A proline wedged between a cysteine and a histidine marks this site, at the start of a helix in a glutaredoxin from Vibrionaceae. It belongs to the Cys-Pro-His-Cys motif, of the kind glutaredoxins use for thiol-disulfide exchange. The binder is a nanobody of 117 residues.

Target sequence: MKRITLYMGPRCPHCEAAKAYLDKKGLRYRVVDTATPKGKKLLAATGSRGVPVICIGDTTLRGFSPKAVEKALKGE

Starting nanobody: QVQLQESGGGLVQPGGSLRLSCAASGSTSSIYLMGWYRQAPGKQRELVAAISIRGDADYADSVKGRFTISRDNAKNTVYLQMNSLKPEDTAVYYCTAFDVDDGDYYWGQGTQVTVSS

Predicted complex (target, then binder):
């Protein structure tokens, strides 16, 4: 199973939707809180300037797309 | 399945206001995120505003302070109040909804907003 990391921040409706989707699918994932200095640094390391970012294995998804998430998971 | 019906578009002078509405019908119990995108001729479709079931909203920089998104969860309806309209706001506006149970984004047919003298 590929590892999933969700980068999210406060007052981010698309982040909330991504989290709700992952929870509904029963997927295990780690959350990086980008409001913290460490989380901000980790987000920058993905090459993205905004949230959400979803890393699935070696794939970095910018923004939340259920189809993109499913595609990245199936490519394992 | 979710169906979305937009209303409230039209022709308005610069500086004017419009209020868009979008009602969701069908299997609506799991709609988490609703929002508005727009597409102007020759441009890519862009996010205008989105609002979660918890009421948290986000806006494109170009509309902040002028547009307000709101939703009525009991009616599964989202609204976009558009004030201080500018010609660059001219576009087809599409309502969207994300259903967390089936993992699908749904789209309305779009409503034209034209800001012109």
């Amino acid at each position: 199973m590929k590892r999933i990391t969700l980068y999210m921040g406060p007052r981010c409706p698309h982040c909330e939707a991504a989290k709700a989707y992952l929870d509904k699918k029963g997927l295990r994932y780690r959350v990086v809180d980008t409001a913290t200095p460490k989380g901000k640094k980790l987000l920058a390391a993905t090459g993205s300037r905004g949230v959400p970012v979803i890393c699935i294995g070696d794939t970095t998804l910018r923004g939340f797309s259920p189809k993109a998430v499913e595609k990245a998971l199936k490519g394992e | 399945q979710v169906q979305l019906q937009e209303s409230g578009g039209g022709l308005v002078q610069p500086g004017g206001s419009l209020r868009l509405s979008c009602a969701a019908s069908g299997s609506t119990s799991s709609i988490y995120l609703m929002g508005w995108y727009r597409q102007a001729p020759g441009k890519q479709r862009e996010l205008v505003a989105a609002i979660s079931i918890r009421g948290d909203a986000d806006y494109a920089d170009s509309v902040k302070g002028r547009f307000t998104i709101s939703r009525d969860n009991a009616k599964n309806t989202v609204y976009l109040q558009m004030n201080s309209l500018k010609p660059e706001d001219t576009a087809v506006y599409y309502c969207t909804a994300f259903d967390v149970d089936d993992g699908d984004y749904y789209w309305g047919q779009g409503t034209q907003v034209t800001v012109s003298s």

Residues are numbered sequentially along each chain, not by an antibody scheme. Every structure and every shift in binding described here comes from computation, not from experiment.

On the target, that proline is Pro13, and the helix continues through His14, Glu16, Ala17, Ala20, Tyr21 and Lys24, with Phe64 and Pro66 alongside. The nanobody's CDR2 loop meets the Pro13 end, CDR1 lies over the middle, and CDR3 covers the far end along with Phe64 and Pro66. Each step makes one or more swaps in the parent sequence, the best design up to that point.

## Step 1: Positions 32, 52 and 105

Y32D+S52K+Y105N is expected to reduce affinity sharply. In the parent sequence, Tyr32 lies against the target's Glu16, Ala17 and Ala20, Ser52 touches Pro13 and hydrogen-bonds to Glu16, and Tyr105 rests on Pro66. The variant cannot be placed reliably on the target. Trading aromatic rings for small polar groups plausibly costs packing, but the swaps cannot be judged separately here.

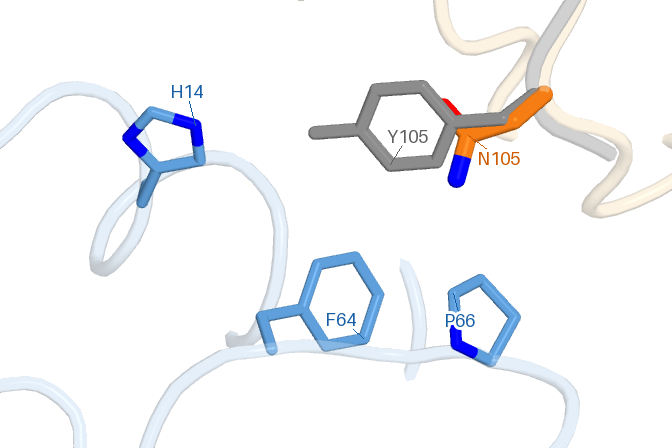
Y105N, overlaid on the parent's pose near His14, Phe64 and Pro66, with the old side chain gray, the new one orange and target residues blue. In every panel, a dashed line is a polar contact in that particular model; the text goes by what most predictions agree on, which may be fewer bonds.

## Step 2: Position 103

With G103N, the nanobody is predicted to bind far more weakly. Gly103 in CDR3 only grazes the target's Tyr21 and Pro66, and the variant's placement is uncertain. Glycine takes little room and permits unusual backbone angles, and the loop may depend on either property.

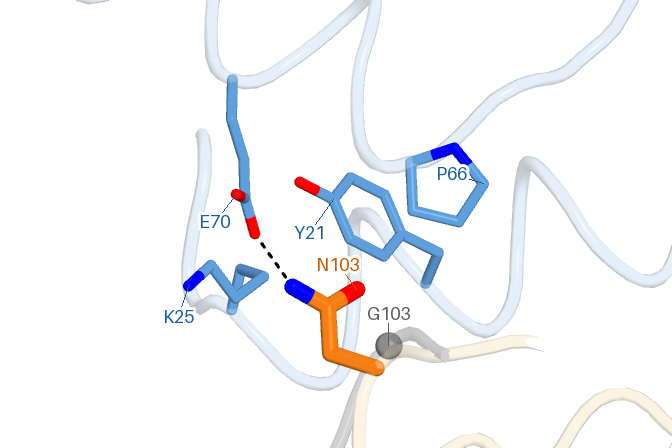
G103N beside the target's Tyr21, Lys25, Pro66 and Glu70.

## Step 3: Positions 33, 101 and 105

L33Y+D101Y+Y105D is expected to reduce affinity greatly. The binder's Leu33 sits against Pro13, His14 and Ala17, Asp101 forms a salt bridge with Lys24, and Tyr105 covers Pro66. No dependable complex emerges for the variant. Crowding at 33, the missing charge at 101 and the missing ring at 105 could each contribute.

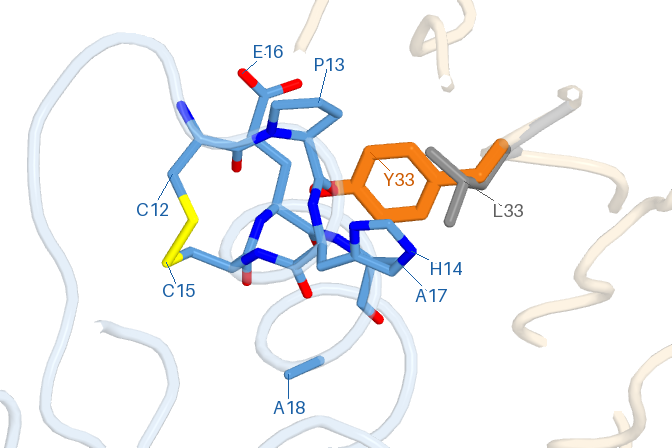
L33Y, overlaid on the parent's pose along the target's Cys12 to Ala18.

## Step 4: Position 98

The F98Y variant is predicted to bind more weakly. Phe98 in CDR3 nestles among the target's Ala17, Tyr21, Phe64 and Pro66, a largely nonpolar cluster. Tyrosine adds only a hydroxyl, which may find neither room nor a partner there, although the variant's pose is too uncertain to confirm this.

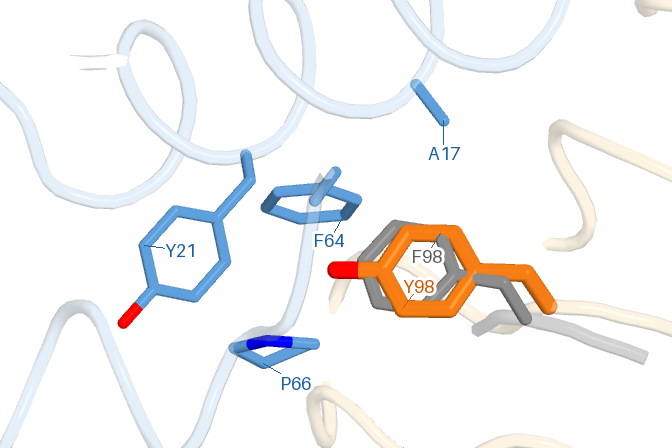
F98Y among the target's Ala17, Tyr21, Phe64 and Pro66.

## Step 5: Position 100

V100L is expected to enhance affinity. Val100 touches the target's Ala20 and Tyr21, and leucine keeps both while extending to Lys24. A lysine has a hydrocarbon stem beneath its charged tip, so the longer side chain probably buries more nonpolar surface. V100L joins the parent sequence.

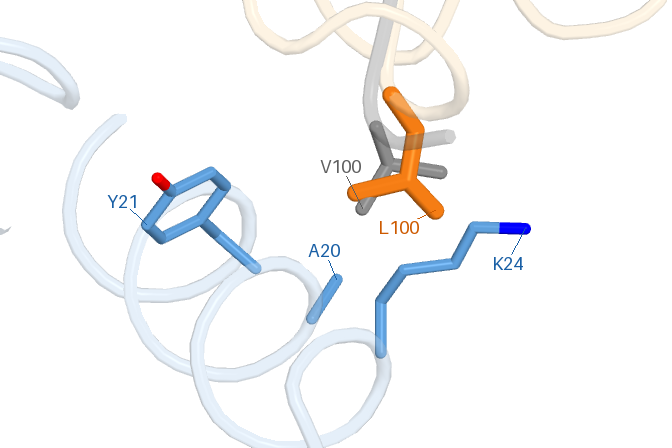
V100L with the target's Ala20, Tyr21 and Lys24.

## Step 6: Position 101

After D101W, the design is predicted to bind more weakly. Asp101 pairs with the target's Lys24 through a salt bridge, whereas tryptophan simply leans against that lysine. The large ring apparently does not repay the loss of a complementary charge, and Asp101 stays.

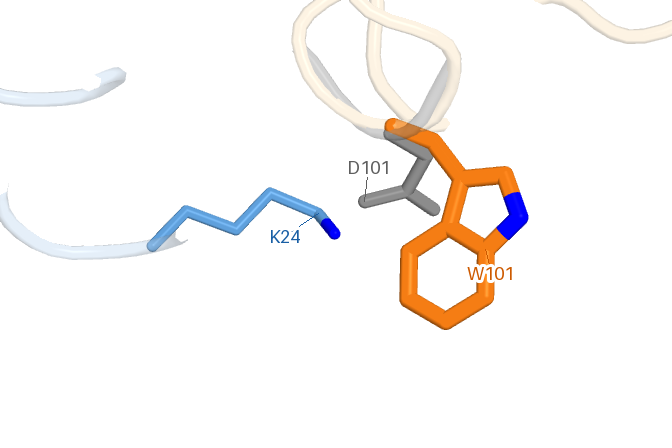
D101W next to the target's Lys24.

## Step 7: Position 32

On its own, Y32D is expected to reduce affinity. The binder's Tyr32 spans Glu16, Ala17 and Ala20, but aspartate hardly reaches the alanines and loses Glu16. Alanines leave a low, nonpolar stretch on a helix, which a broad ring probably covers better than a short charged group can.

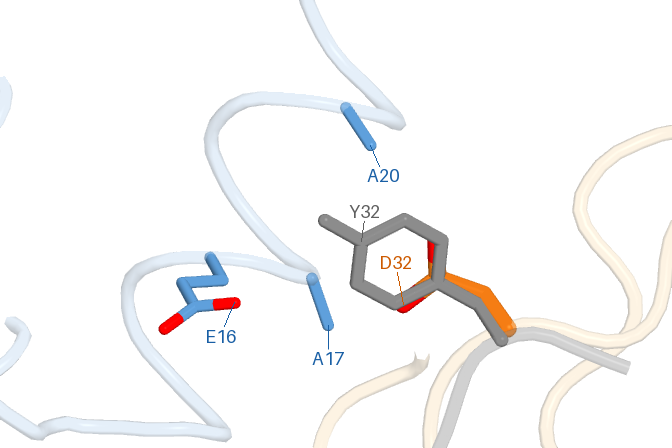
Y32D over the target's Glu16, Ala17 and Ala20.

## Step 8: Position 98

F98M yields a nanobody that is predicted to bind more weakly. Methionine keeps the target's Phe64 but gives up Ala17, Tyr21 and Pro66. Elsewhere, the binder's Ala50 leaves Pro13 and Tyr105 leaves Pro66, and a new salt bridge from Asp104 to the target's Lys67 does not compensate. Together with step 4, this suggests that the cluster wants the shape of a plain phenyl ring as well as its hydrophobicity.

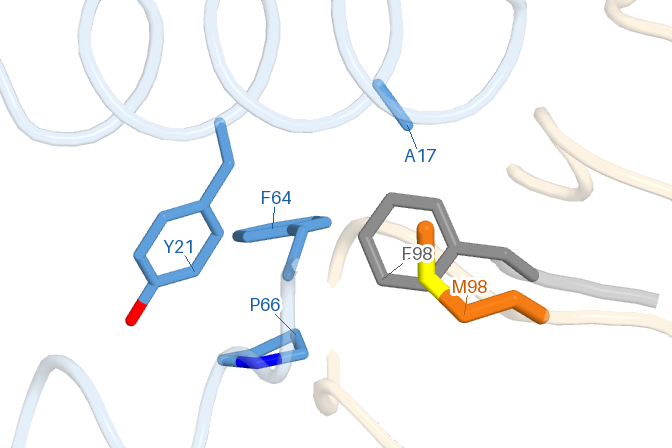
F98M amid the target's Ala17, Tyr21, Phe64 and Pro66.

## Step 9: Position 105

With Y105F, the nanobody is predicted to bind more tightly. Tyr105 rests on the target's Pro66, and phenylalanine holds that contact while adding Phe64. Shedding the hydroxyl likely lets the ring settle closer to this nonpolar patch. The parent sequence now carries V100L+Y105F.

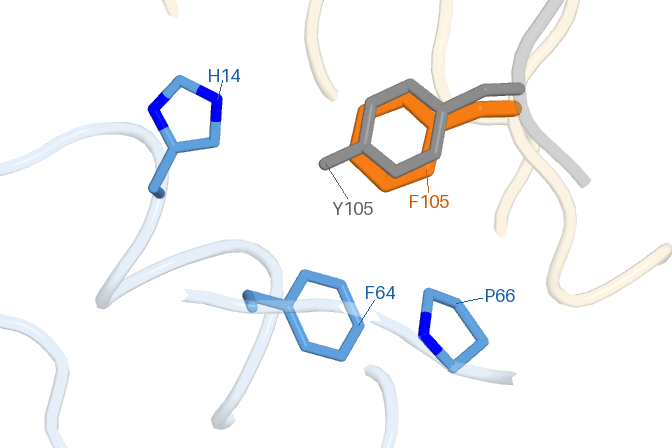
Y105F near the target's His14, Phe64 and Pro66.

## Step 10: Positions 51, 98 and 100

I51G+F98V+L100F is expected to reduce affinity severely. In the parent sequence, Ile51 skims Pro13, Phe98 fills its nonpolar cluster, and Leu100 touches Ala20 and Lys24. The variant has no trustworthy pose. Shrinking Phe98 is a reasonable suspect given step 8, but either companion swap could also be responsible.

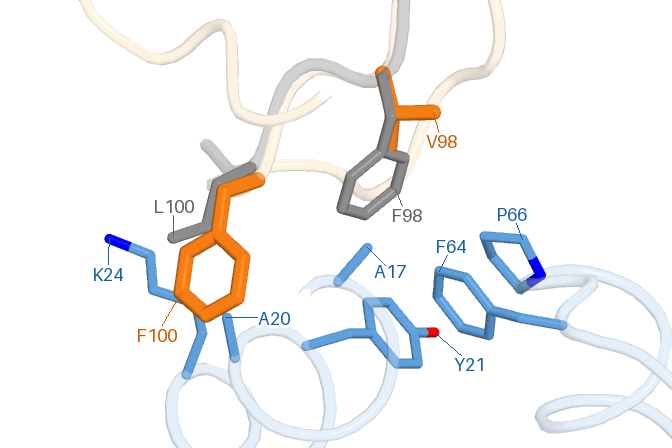
L100F and F98V, overlaid on the parent's pose with the target's Ala17, Ala20, Tyr21, Lys24, Phe64 and Pro66.

## Step 11: Positions 54, 100 and 105

The R54D+L100F+F105Y variant is predicted to bind much more weakly. The parent's Arg54 forms a salt bridge with the target's Glu16, so aspartate would turn attraction into repulsion. The other swaps enlarge the residue beside Ala20 and Lys24 and restore the hydroxyl near Phe64 and Pro66. The resulting complex is too uncertain to show which matters most.

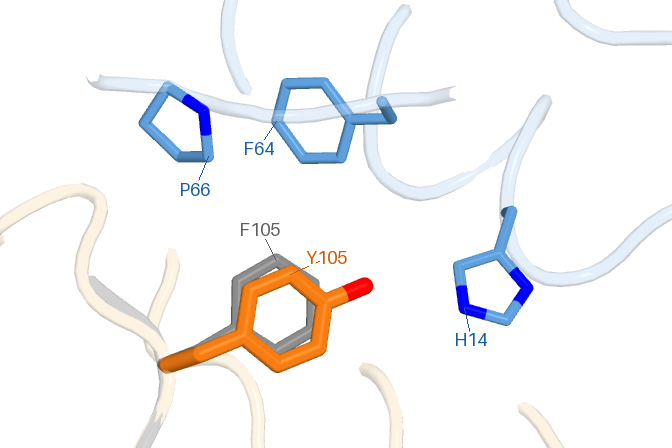
F105Y, overlaid on the parent's pose by the target's His14, Phe64 and Pro66.

## Step 12: Position 51

I51W is expected to reduce affinity by a wide margin. The binder's Ile51 makes only glancing contact with Pro13, and the variant cannot be positioned with confidence, so contacts explain little. This residue usually points into a nanobody's core, where tryptophan might distort the base of CDR2.

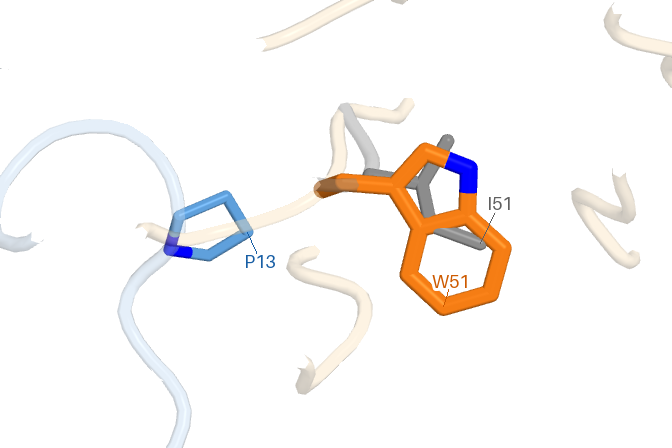
I51W, overlaid on the parent's pose near the target's Pro13.

## Step 13: Position 33

With L33E, the design is predicted to bind far more weakly. Glutamate still touches the target's Pro13 and His14 and even hydrogen-bonds to the histidine, but it loses Ala17, while the binder's Asp56 slips off Glu16. Burying a charge where leucine sat probably costs more than the new hydrogen bond returns.

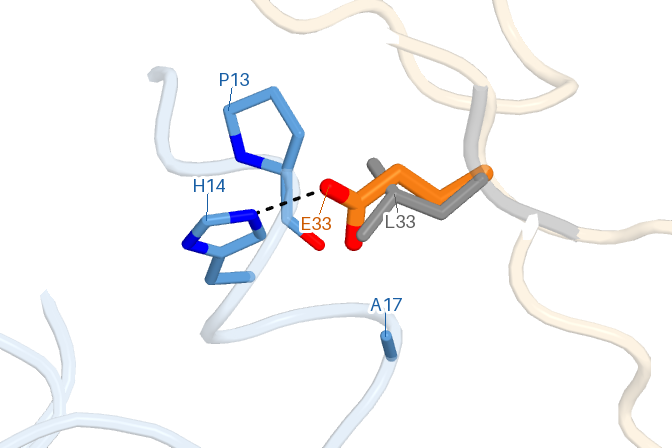
L33E against the target's Pro13, His14 and Ala17.

## Step 14: Position 57

A57I is expected to leave affinity about the same. Alanine and isoleucine alike only brush the target's Arg11 and Pro13, so the added bulk finds little to cover. The binder's Ser52 loses its hydrogen bond to Glu16 and Asp56 loses contact with the same residue, at no evident net cost. The parent sequence keeps Ala57.

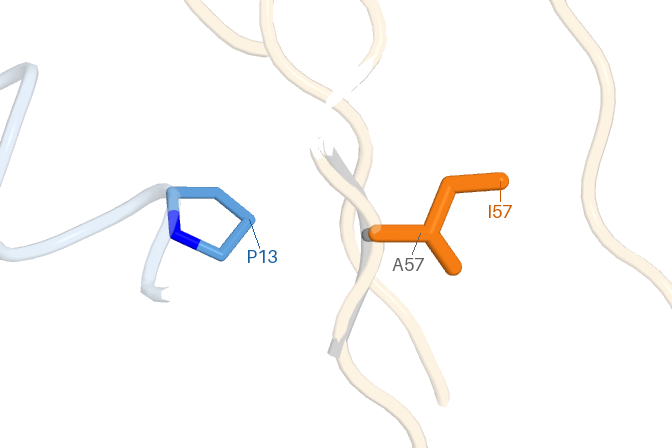
A57I beside the target's Pro13.

## Step 15: Positions 32, 52 and 56

Y32F+S52T+D56T is expected to enhance affinity. Phe32 covers the target's Glu16, Ala17 and Ala20 just as tyrosine does. Thr52 retains the Pro13 contact and the hydrogen bond to Glu16, and now also nestles against that glutamate. Asp56 holds a negative charge close to Glu16, whereas Thr56 hydrogen-bonds to it and also touches Arg11 and Pro13. Relief of that repulsion is a plausible explanation, though no swap is tested alone. All three enter the parent sequence.

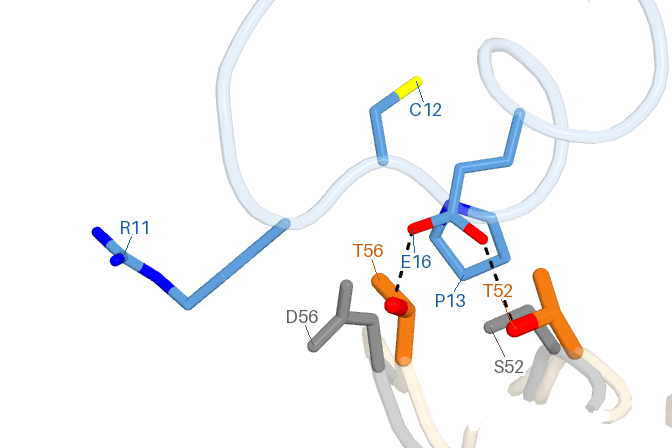
D56T and S52T around the target's Arg11, Cys12, Pro13 and Glu16.

## Step 16: Positions 33, 52 and 105

The nanobody carrying L33F+T52N+F105Y is predicted to bind much more weakly. Phe33 meets the same target residues as leucine, and Asn52 keeps the hydrogen bond to Glu16 but no longer lies snugly against it or Pro13. Tyr105 trades its packing with Phe64 and Pro66 for contact with His14 and a hydrogen bond to the Phe64 backbone. The binder's Leu47 also loses His14, and Thr56 loses Glu16. Packing seems to loosen across the site, with no one swap clearly to blame.

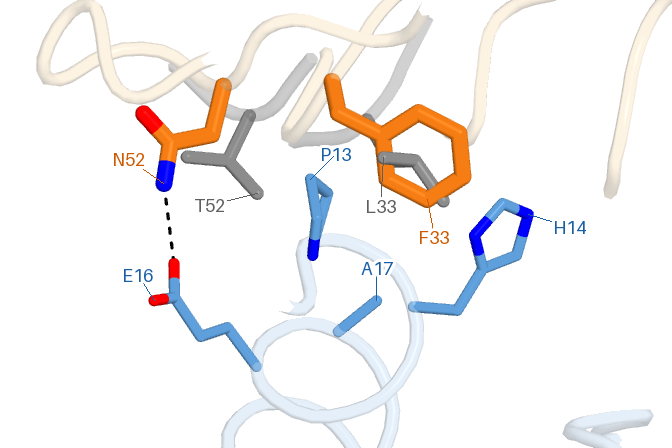
L33F and T52N with the target's Pro13, His14, Glu16 and Ala17.

## Step 17: Position 33

L33P is expected to reduce affinity steeply, and the variant's position on the target is unresolved. Proline is nonpolar, but it is shorter than leucine and constrains the backbone. It may fail to span the target's Pro13, His14 and Ala17, or it may reshape CDR1.

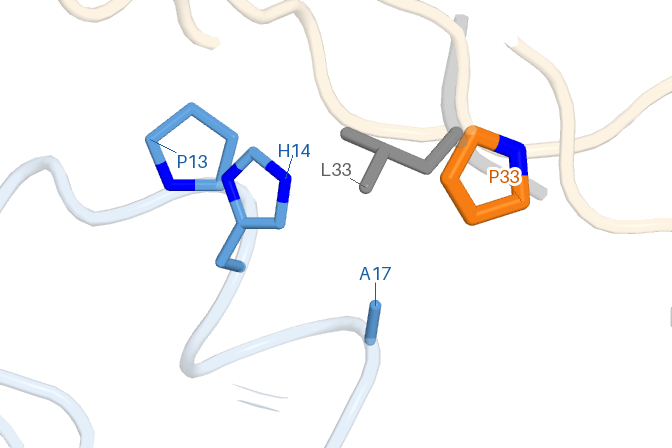
L33P, overlaid on the parent's pose at the target's Pro13, His14 and Ala17.

## Step 18: Position 56

The T56M variant is predicted to bind about as tightly as the parent sequence. Methionine keeps the target's Arg11, Pro13 and Glu16 and adds Cys12, while the binder's Phe105 gains His14. In exchange, position 56 loses its hydrogen bond to Glu16, and Thr52 loses both its bond and its packing there. Gains and losses appear to cancel, suggesting that these hydrogen bonds are replaceable. Thr56 is retained.

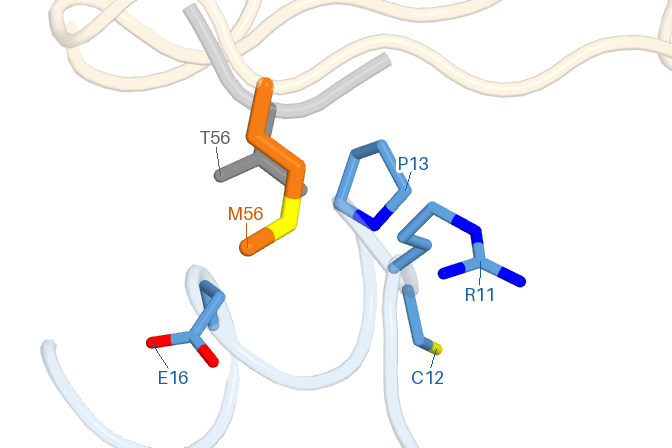
T56M by the target's Arg11, Cys12, Pro13 and Glu16.

## Step 19: Position 103

G103I is expected to reduce affinity. Where glycine grazes the target's Tyr21 and Pro66, isoleucine grazes only Pro66, and the binder's Leu100 loses Lys24. Since both a polar and a nonpolar replacement fare worse, glycine's small size or flexibility probably helps CDR3 lie in place.

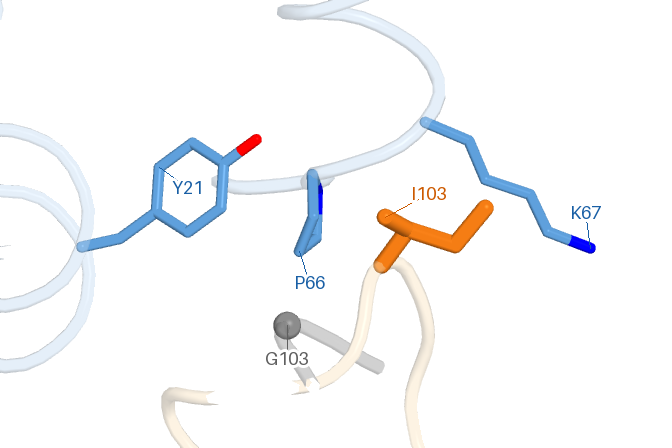
G103I near the target's Tyr21, Pro66 and Lys67.

## What the target wants

The best design comes from step 15 and carries Y32F+S52T+D56T+V100L+Y105F. It is predicted to bind far more tightly than the starting nanobody, and its interface is modelled with confidence.

Final nanobody: QVQLQESGGGLVQPGGSLRLSCAASGSTSSIFLMGWYRQAPGKQRELVAAITIRGTADYADSVKGRFTISRDNAKNTVYLQMNSLKPEDTAVYYCTAFDLDDGDFYWGQGTQVTVSS

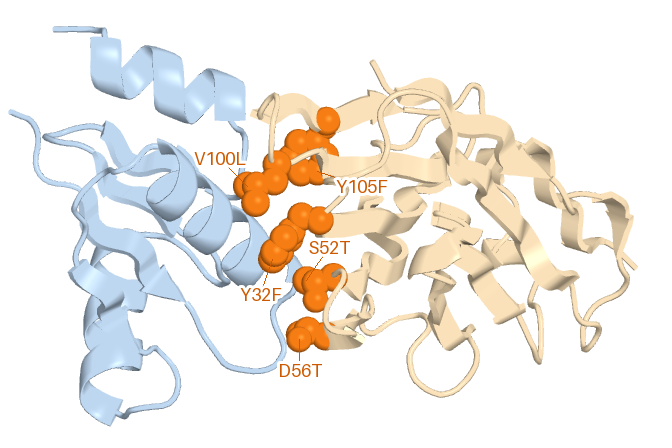
The whole final complex, with the target pale blue, the binder pale orange and the side chains that differ from the start as orange spheres.

The predictions favor well-fitted nonpolar side chains through the middle of the interface. On the binder, that means leucine at 33 against Pro13, His14 and Ala17, an aromatic ring at 32 over Ala17 and Ala20, and leucine at 100 reaching toward Lys24. The target's Phe64 and Pro66 prefer phenylalanine to tyrosine at both 98 and 105.

At the charged ends of the site, the predictions favor aspartate at 101 for the target's Lys24 and uncharged residues at 52 and 56 beside Glu16. Threonine suits both positions, with the caveat that the pair arrives together with Y32F, and methionine does about as well at 56.

The changes they disfavor are an acidic side chain at 32 or 33, proline at 33, a departure from phenylalanine at 98, and the loss of the charge at 101. They also favor leaving Ile51 and Gly103 alone, since residues that scarcely meet the target may still shape the loops that do.